# A nanobody against archaeal SRP19

The binder covers a patch of the archaeal signal recognition particle 19 kDa protein (SRP19) where a helix lies beside a short strand and its flanking loops. Isoleucines provide nonpolar surface amid many charged side chains. All structures and binding outcomes here are computed, and none has been checked by experiment.

Target sequence: MPDKSKIVIWPIYFDAARSRDEGRMVSREYAINEPNLDMIITASIKSGLKPEIEREKKHPKTWHKPEAAGRILVAKKGSKSATLKKIAGSLKMKYKKQATGKRG

Starting nanobody: QVQLVESGGGLAQAGGSLRLSCAASGRSARILLMAWFRQPPGKEREFVAAGWASNGSTYYADSVKGRFTISRDNAKNTVYLQMNSLKPEDTAVYYCAALGELEYYRNKYSFYWGQGTQVTVSS

Co-folded model of the target and the binder:
Amino acid sequence: MPDKSKIVIWPIYFDAARSRDEGRMVSREYAINEPNLDMIITASIKSGLKPEIEREKKHPKTWHKPEAAGRILVAKKGSKSATLKKIAGSLKMKYKKQATGKRG
Amino acid sequence: QVQLVESGGGLAQAGGSLRLSCAASGRSARILLMAWFRQPPGKEREFVAAGWASNGSTYYADSVKGRFTISRDNAKNTVYLQMNSLKPEDTAVYYCAALGELEYYRNKYSFYWGQGTQVTVSS
Repeated sequence: MPDKSKIVIWPIYFDAARSRDEGRMVSREYAINEPNLDMIITASIKSGLKPEIEREKKHPKTWHKPEAAGRILVAKKGSKSATLKKIAGSLKMKYKKQATGKRG
Repeated sequence: QVQLVESGGGLAQAGGSLRLSCAASGRSARILLMAWFRQPPGKEREFVAAGWASNGSTYYADSVKGRFTISRDNAKNTVYLQMNSLKPEDTAVYYCAALGELEYYRNKYSFYWGQGTQVTVSS
């Protein structure tokens, strides 16, 4: 049961430029521009998670984008959506202010 | 494989200071990030501080920001946690952690953990 107790998290889950059909899994309010693996790693750690990293795994919807490669795996402790919201909150505080909080 | 050894824990009074050290040894793997976590009595392990090896960026839990400082001596493969203005709620077992490449899986990284060091802050 160890492998079945993990949640796979891809950077595209948080991508403001993608629709839900394209892989986004959080509302656009919680999404950021151009999420990458290192951002997701940092956000998960700040959220108290202990990610395992698979750096060269490719999501079927981003296989053509090498810069979008990689995923993290975290232990399932509650619902997947709750875990995604924790990570998204950390991402939003750092990156969303830079992208959406100002009018040019 | 990476071996992590913490030191510097002990008893402190509220308002006091402690400095934790974590030495990494016995490794051939790349380390992306060094971190400190803590486990307060009866609670889950929680994030304290982290530093990326590549660019030195540091990150802190809100509860310790401004009071704790993570630093690194790359020559010694050692990370430090300077803990100032200690509070009783800082009482916990503190764990050093390293996000390092697995020996037989070059594209996979996982946390390596130390055994923990007890920090107790009395009021």

Numbering is sequential along each chain and follows no antibody scheme. Each mutant is built on the running best, initially the starting nanobody.

## CDR3 along the target strand

The first mutant combines Y109K, S110T and F111W. Binder Y109 forms a backbone hydrogen bond with target I53 and packs against I53 and R55. S110 grazes target P51 and E52, and F111 rests on target I45, K50 and P51. The mutant scores far below the running best, with no reliable binding pose. Lysine may be repelled by R55, and tryptophan may be too bulky.

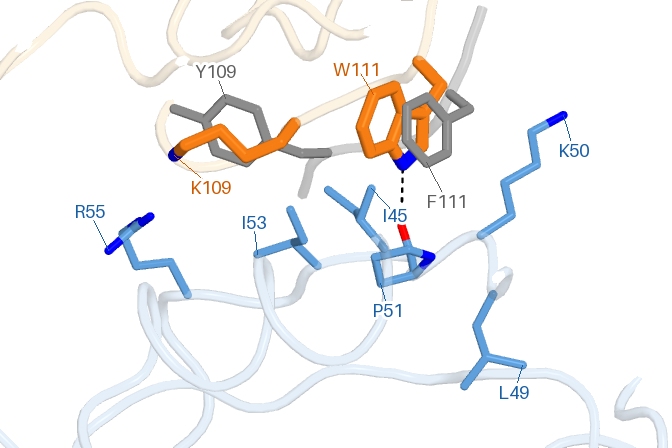
Y109K and F111W near target I45, K50, I53 and R55, with old side chains gray, new ones orange and target residues blue. Each close-up shows one of several predicted models, with close polar atoms joined by dashes; some don't hold up in repeat predictions, and the text doesn't count them.

L99Y and Y109L change two binder residues that both lie against target I53. The pair scores far below the running best and cannot be docked confidently. Enlarging one side chain while shrinking the other plausibly spoils their shared fit around the isoleucine.

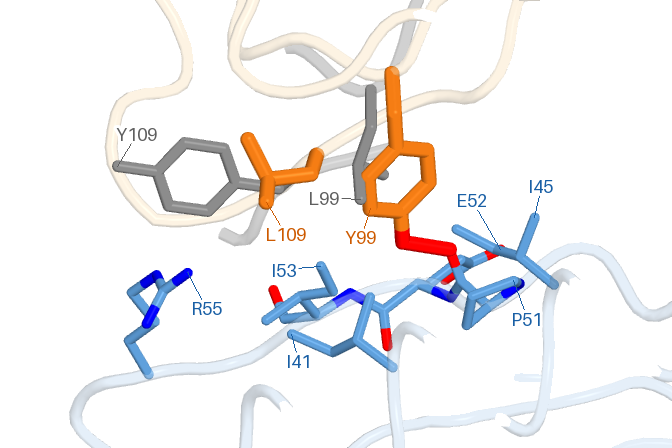
L99Y and Y109L around target I53 and R55.

## CDR2 on the helix and CDR3 on the strand

W52N comes with S110R. Binder W52 covers target D38 and I41 and hydrogen-bonds to T42, while S110 has only a marginal contact. This mutant also scores far below, and its placement is uncertain. Asparagine can hydrogen-bond but offers little of the indole's broad surface, a likely cost.

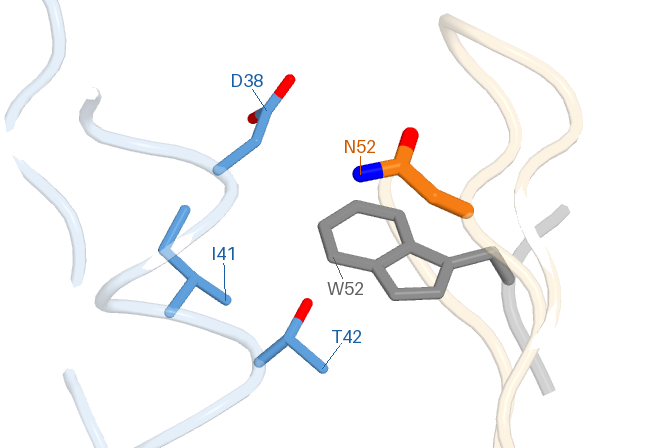
W52N beside target D38, I41 and T42.

L99P and Y109M alter the two residues flanking target I53. The result is far below the running best, without a dependable pose. Proline removes a backbone NH and may distort the base of CDR3, while methionine replaces a rigid ring with a flexible chain.

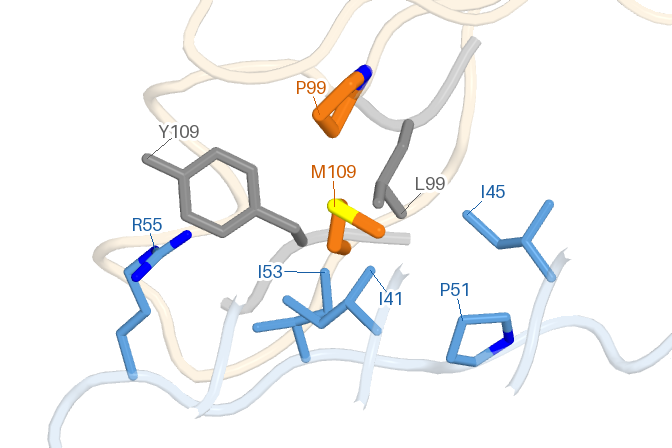
L99P and Y109M near target I53 and R55.

W52Y changes the ring on the target helix, and K108D replaces a lysine that packs and forms a salt bridge with target E54. Together they score far below the running best, and no convincing complex emerges. Aspartate would put like charges side by side, and tyrosine may not reproduce the bond to T42.

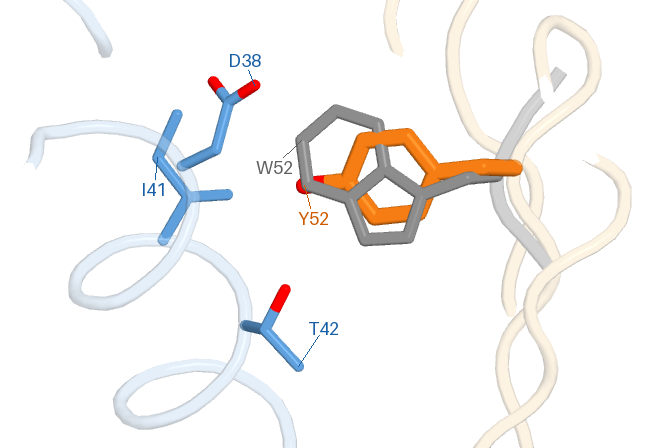
W52Y near target D38, I41 and T42, with the mutant laid onto the earlier design's pose.

Next come L32D, Y109F and S110Y. Binder L32 and Y109 both lean on target R55, and S110 skims the strand. The mutant scores far below, with its pose unresolved. Aspartate could in principle pair with R55, but it gives up leucine's packing. The effect of losing the tyrosine hydroxyl cannot be separated out.

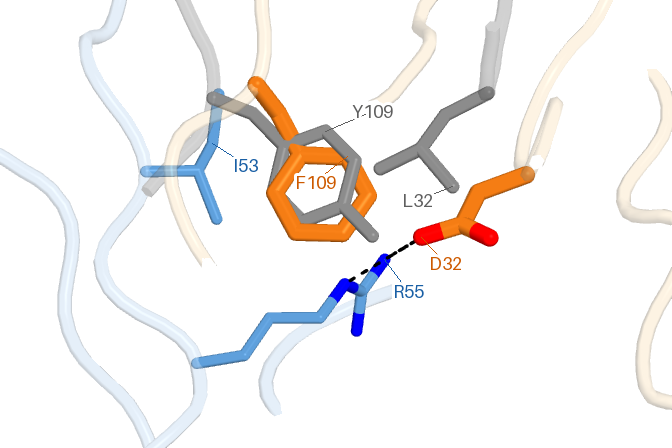
L32D and Y109F beside target I53 and R55.

L32W, Y109V and F111L change both of those R55 partners, plus the ring over target I45, K50 and P51. The combination scores far below the running best and finds no trustworthy pose. Tryptophan may crowd R55, and valine probably covers too little of the strand.

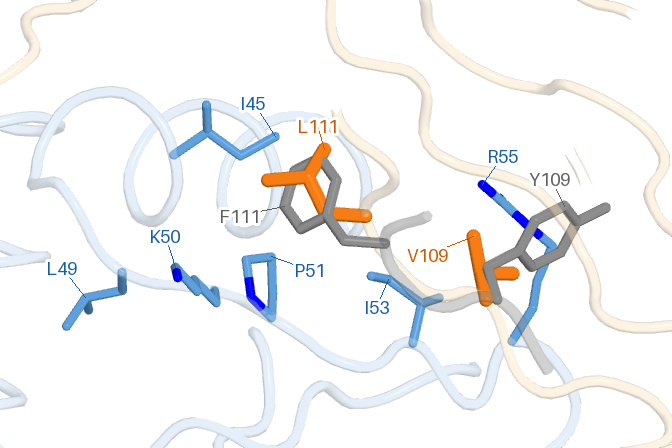
Y109V and F111L near target I45, K50, I53 and R55.

## The strand's end at R55 and E56

A53V, N107G and S110K are made together. Binder A53 has no stable target contact, and S110 brushes P51 and E52. Binder N107 bonds backbone to backbone with target R55, and also packs and hydrogen-bonds with E56. This mutant scores above the running best and replaces it.

G107 keeps the backbone bond but loses E56, V53 makes no stable contact, and K110 just reaches target E52. The K108 salt bridge and F111's contact with P51 also drop out, so the contacts do not explain the gain. Glycine may ease the backbone pairing, or lysine may complement the nearby glutamates, but neither is tested alone.

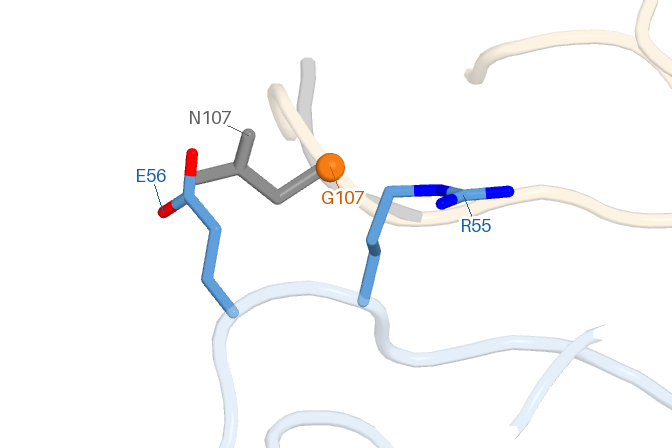
N107G beside target R55 and E56.

Y109I and K110G replace the tyrosine on target I53 and R55 and the lysine near E52. They score far below the new running best, with no credible pose. Isoleucine suits strands but lacks the ring's reach, and glycine may loosen this segment.

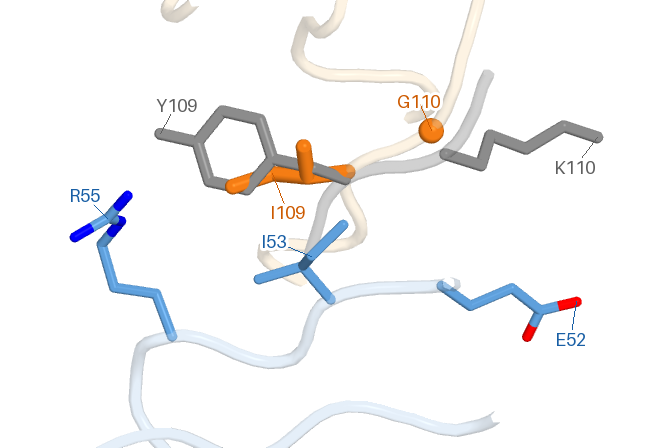
Y109I and K110G along target E52, I53 and R55.

## The helix face and its neighbors

L33I and Y59L both face the target helix, where binder L33 touches I45 and Y59 touches T42 and K46. The mutant scores about level with the running best, which stays in place. I33 only grazes I41 and I45, while L59 packs on T42, I45 and K46. Binder W52 trades its D38 and I41 contacts and its hydrogen bond for packing on T42. Binder D62 gains a salt bridge to target K46, and F111 regains P51. These changes seem to cancel.

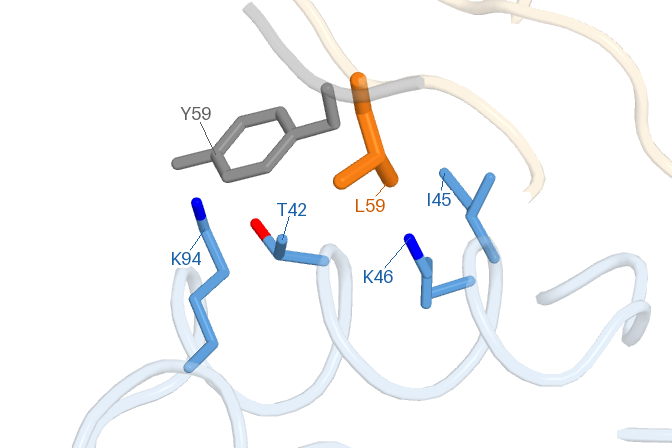
Y59L against target T42, I45 and K46.

L32F and L33I alter the CDR1 leucines on target R55 and I45, respectively. This pair scores far below the running best and has no well-defined pose. Since L33I was tolerated alongside Y59L, the bulkier F32 is the likelier cause.

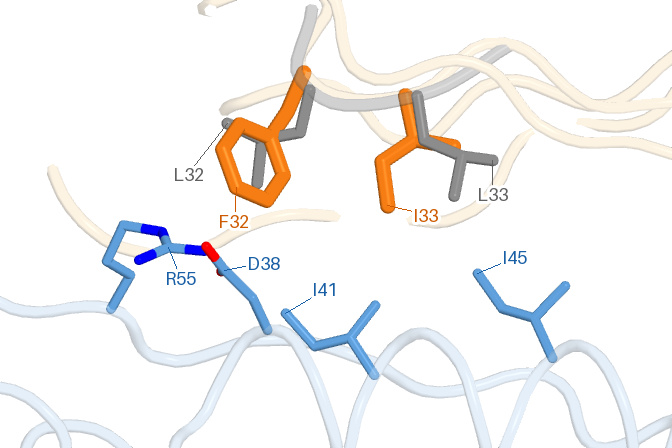
L32F and L33I near target I41, I45 and R55.

R106W changes a binder residue that brushes target E56, and Y109L changes the tyrosine on I53 and R55. The mutant scores far below the running best. W106 still only brushes E56, and L109 keeps the backbone bond and I53 packing but loses R55. Binder F37 gains target I45, while L33, Y59 and F111 lose I45, K46 and K50, respectively. The smaller side chain at 109 may let the whole interface shift.

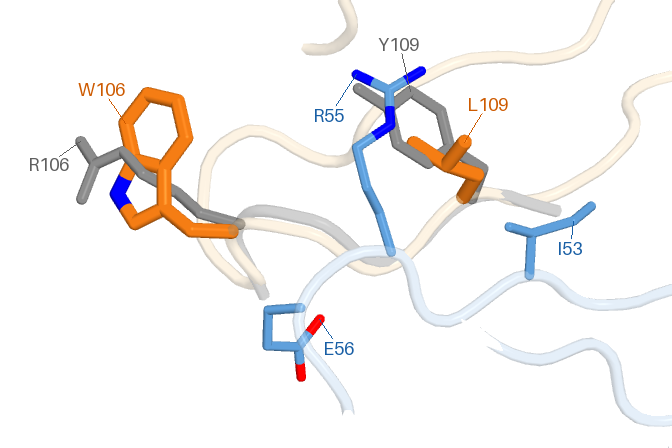
R106W and Y109L near target I53, R55 and E56.

L33V shortens the residue on target I45, and Y109W enlarges the one on I53 and R55. Their mutant scores far below the running best, although both positions keep their contacts. Binder F37 gains I45 and the K108 salt bridge returns, but Y59 loses K46 and binder R45 approaches target K50. Repulsion between those last two might contribute, though the contacts do not clearly explain so large a drop.

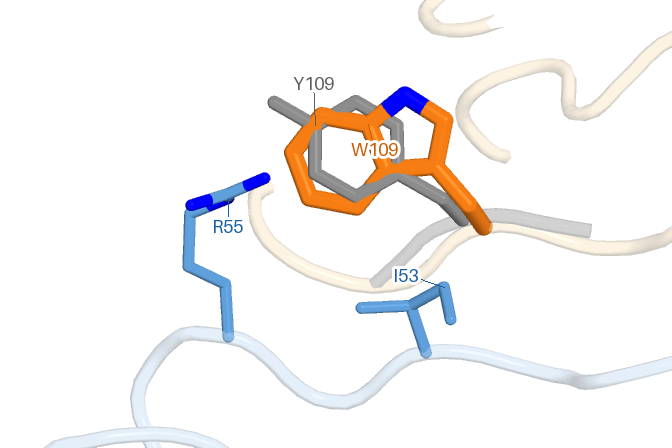
Y109W against target I53 and R55.

## The CDR3 loop and its base

R106P removes a faint contact with target E56, and F111L replaces the ring now resting on I45 and K50. The mutant scores roughly even with the running best and is not carried forward. P106 has no stable contact, and L111 keeps only K50. Binder F37 picks up target I45, perhaps compensating for the missing ring.

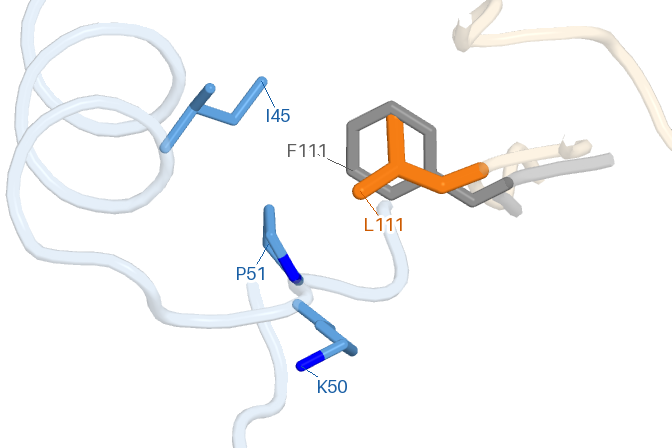
F111L near target I45, K50 and P51.

E103P and Y105H change CDR3 residues with no steady contact to the target. The mutant scores above the running best and takes its place. Neither new residue makes a steady contact either, so the benefit is probably indirect. Proline may favor the loop's bound shape, though histidine could matter too.

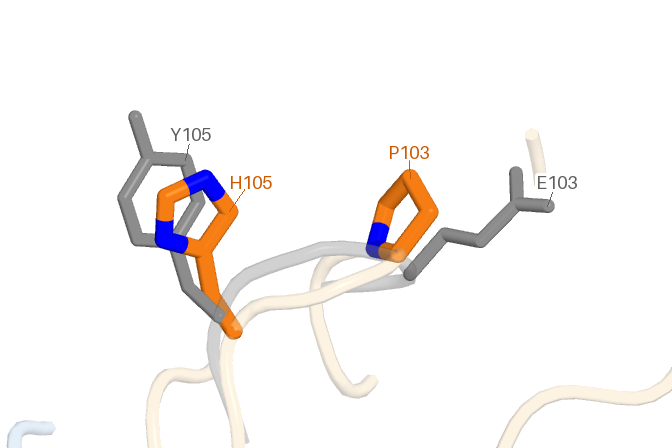
E103P and Y105H, with no target residue close enough to be drawn.

G107Y, Y109I and F111L come together. In the current design, binder G107 and Y109 make backbone bonds to target R55 and I53, Y109 also packs on I53, and F111 covers I45, K50 and P51. The mutant scores far below the running best. Y107 packs on E56 but loses the backbone bond, while I109 keeps its own and touches I53 and R55. L111 only skims target L49, K50 and P51, and binder F37 loses K50. Weaker backbone pairing and thinner packing are plausible causes.

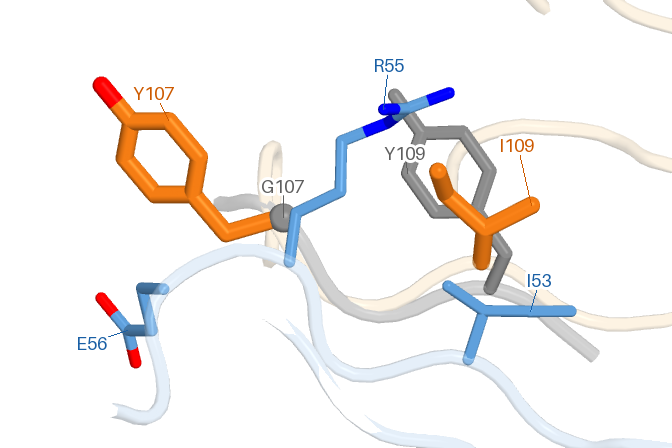
G107Y and Y109I along target I53, R55 and E56.

G107S adds a side chain at the backbone bond to target R55, and F111Y adds a hydroxyl to the ring over I45, K50 and P51. The pair scores far below the running best, and its pose is unreliable. Serine may restrict the loop, or the hydroxyl may be buried without a partner.

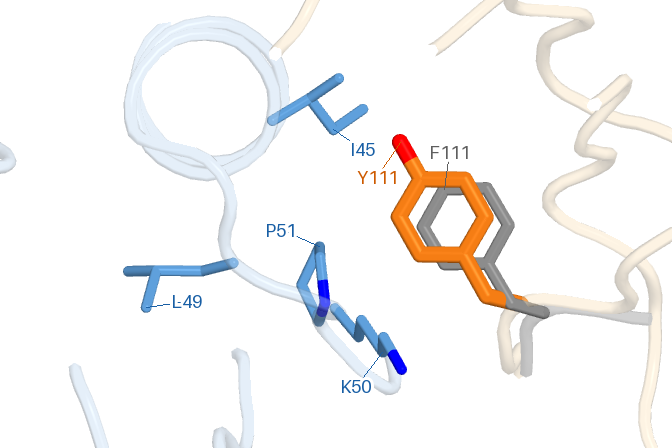
F111Y near target I45, L49, K50 and P51.

## The whole interface

The best design overall carries A53V, E103P, Y105H, N107G and S110K. It scores above the starting nanobody, and its interface is predicted with moderate confidence.

Final nanobody: QVQLVESGGGLAQAGGSLRLSCAASGRSARILLMAWFRQPPGKEREFVAAGWVSNGSTYYADSVKGRFTISRDNAKNTVYLQMNSLKPEDTAVYYCAALGELPYHRGKYKFYWGQGTQVTVSS

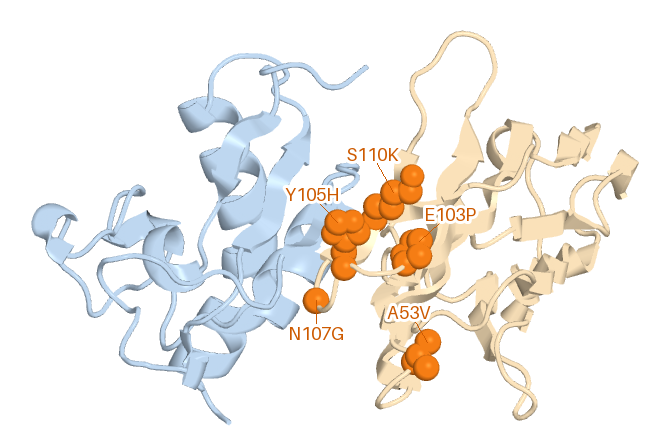
The final complex, with the target pale blue, the binder pale orange and side chains that differ from the start as orange spheres.

Along the target strand, the predictions favor backbone pairing from binder 107 and 109 to R55 and I53, with glycine at 107 and tyrosine at 109. Every mutant replacing Y109 scores far below its parent, although each carries other mutations too. Binder L99 and L32 supply medium-sized nonpolar contacts to I53 and R55, and K108 offers a positive charge to E54.

On the helix, the models favor tryptophan at binder 52 for target D38, I41 and T42, and nonpolar or aromatic cover from L33, F47, Y59 and F111 around I45 and K46. Binder F37, R45, F111 and W113 pack around target K50. Positions 33, 59 and 111 tolerate the aliphatic replacements I33, L59 and L111 in some combinations.

The predicted gains come from mutants that leave this packing framework's residues in place and adjust CDR positions around it. The results argue against replacing Y109 or W52, enlarging L32, placing an acid opposite target E54, or adding bulk at binder 107 or 111.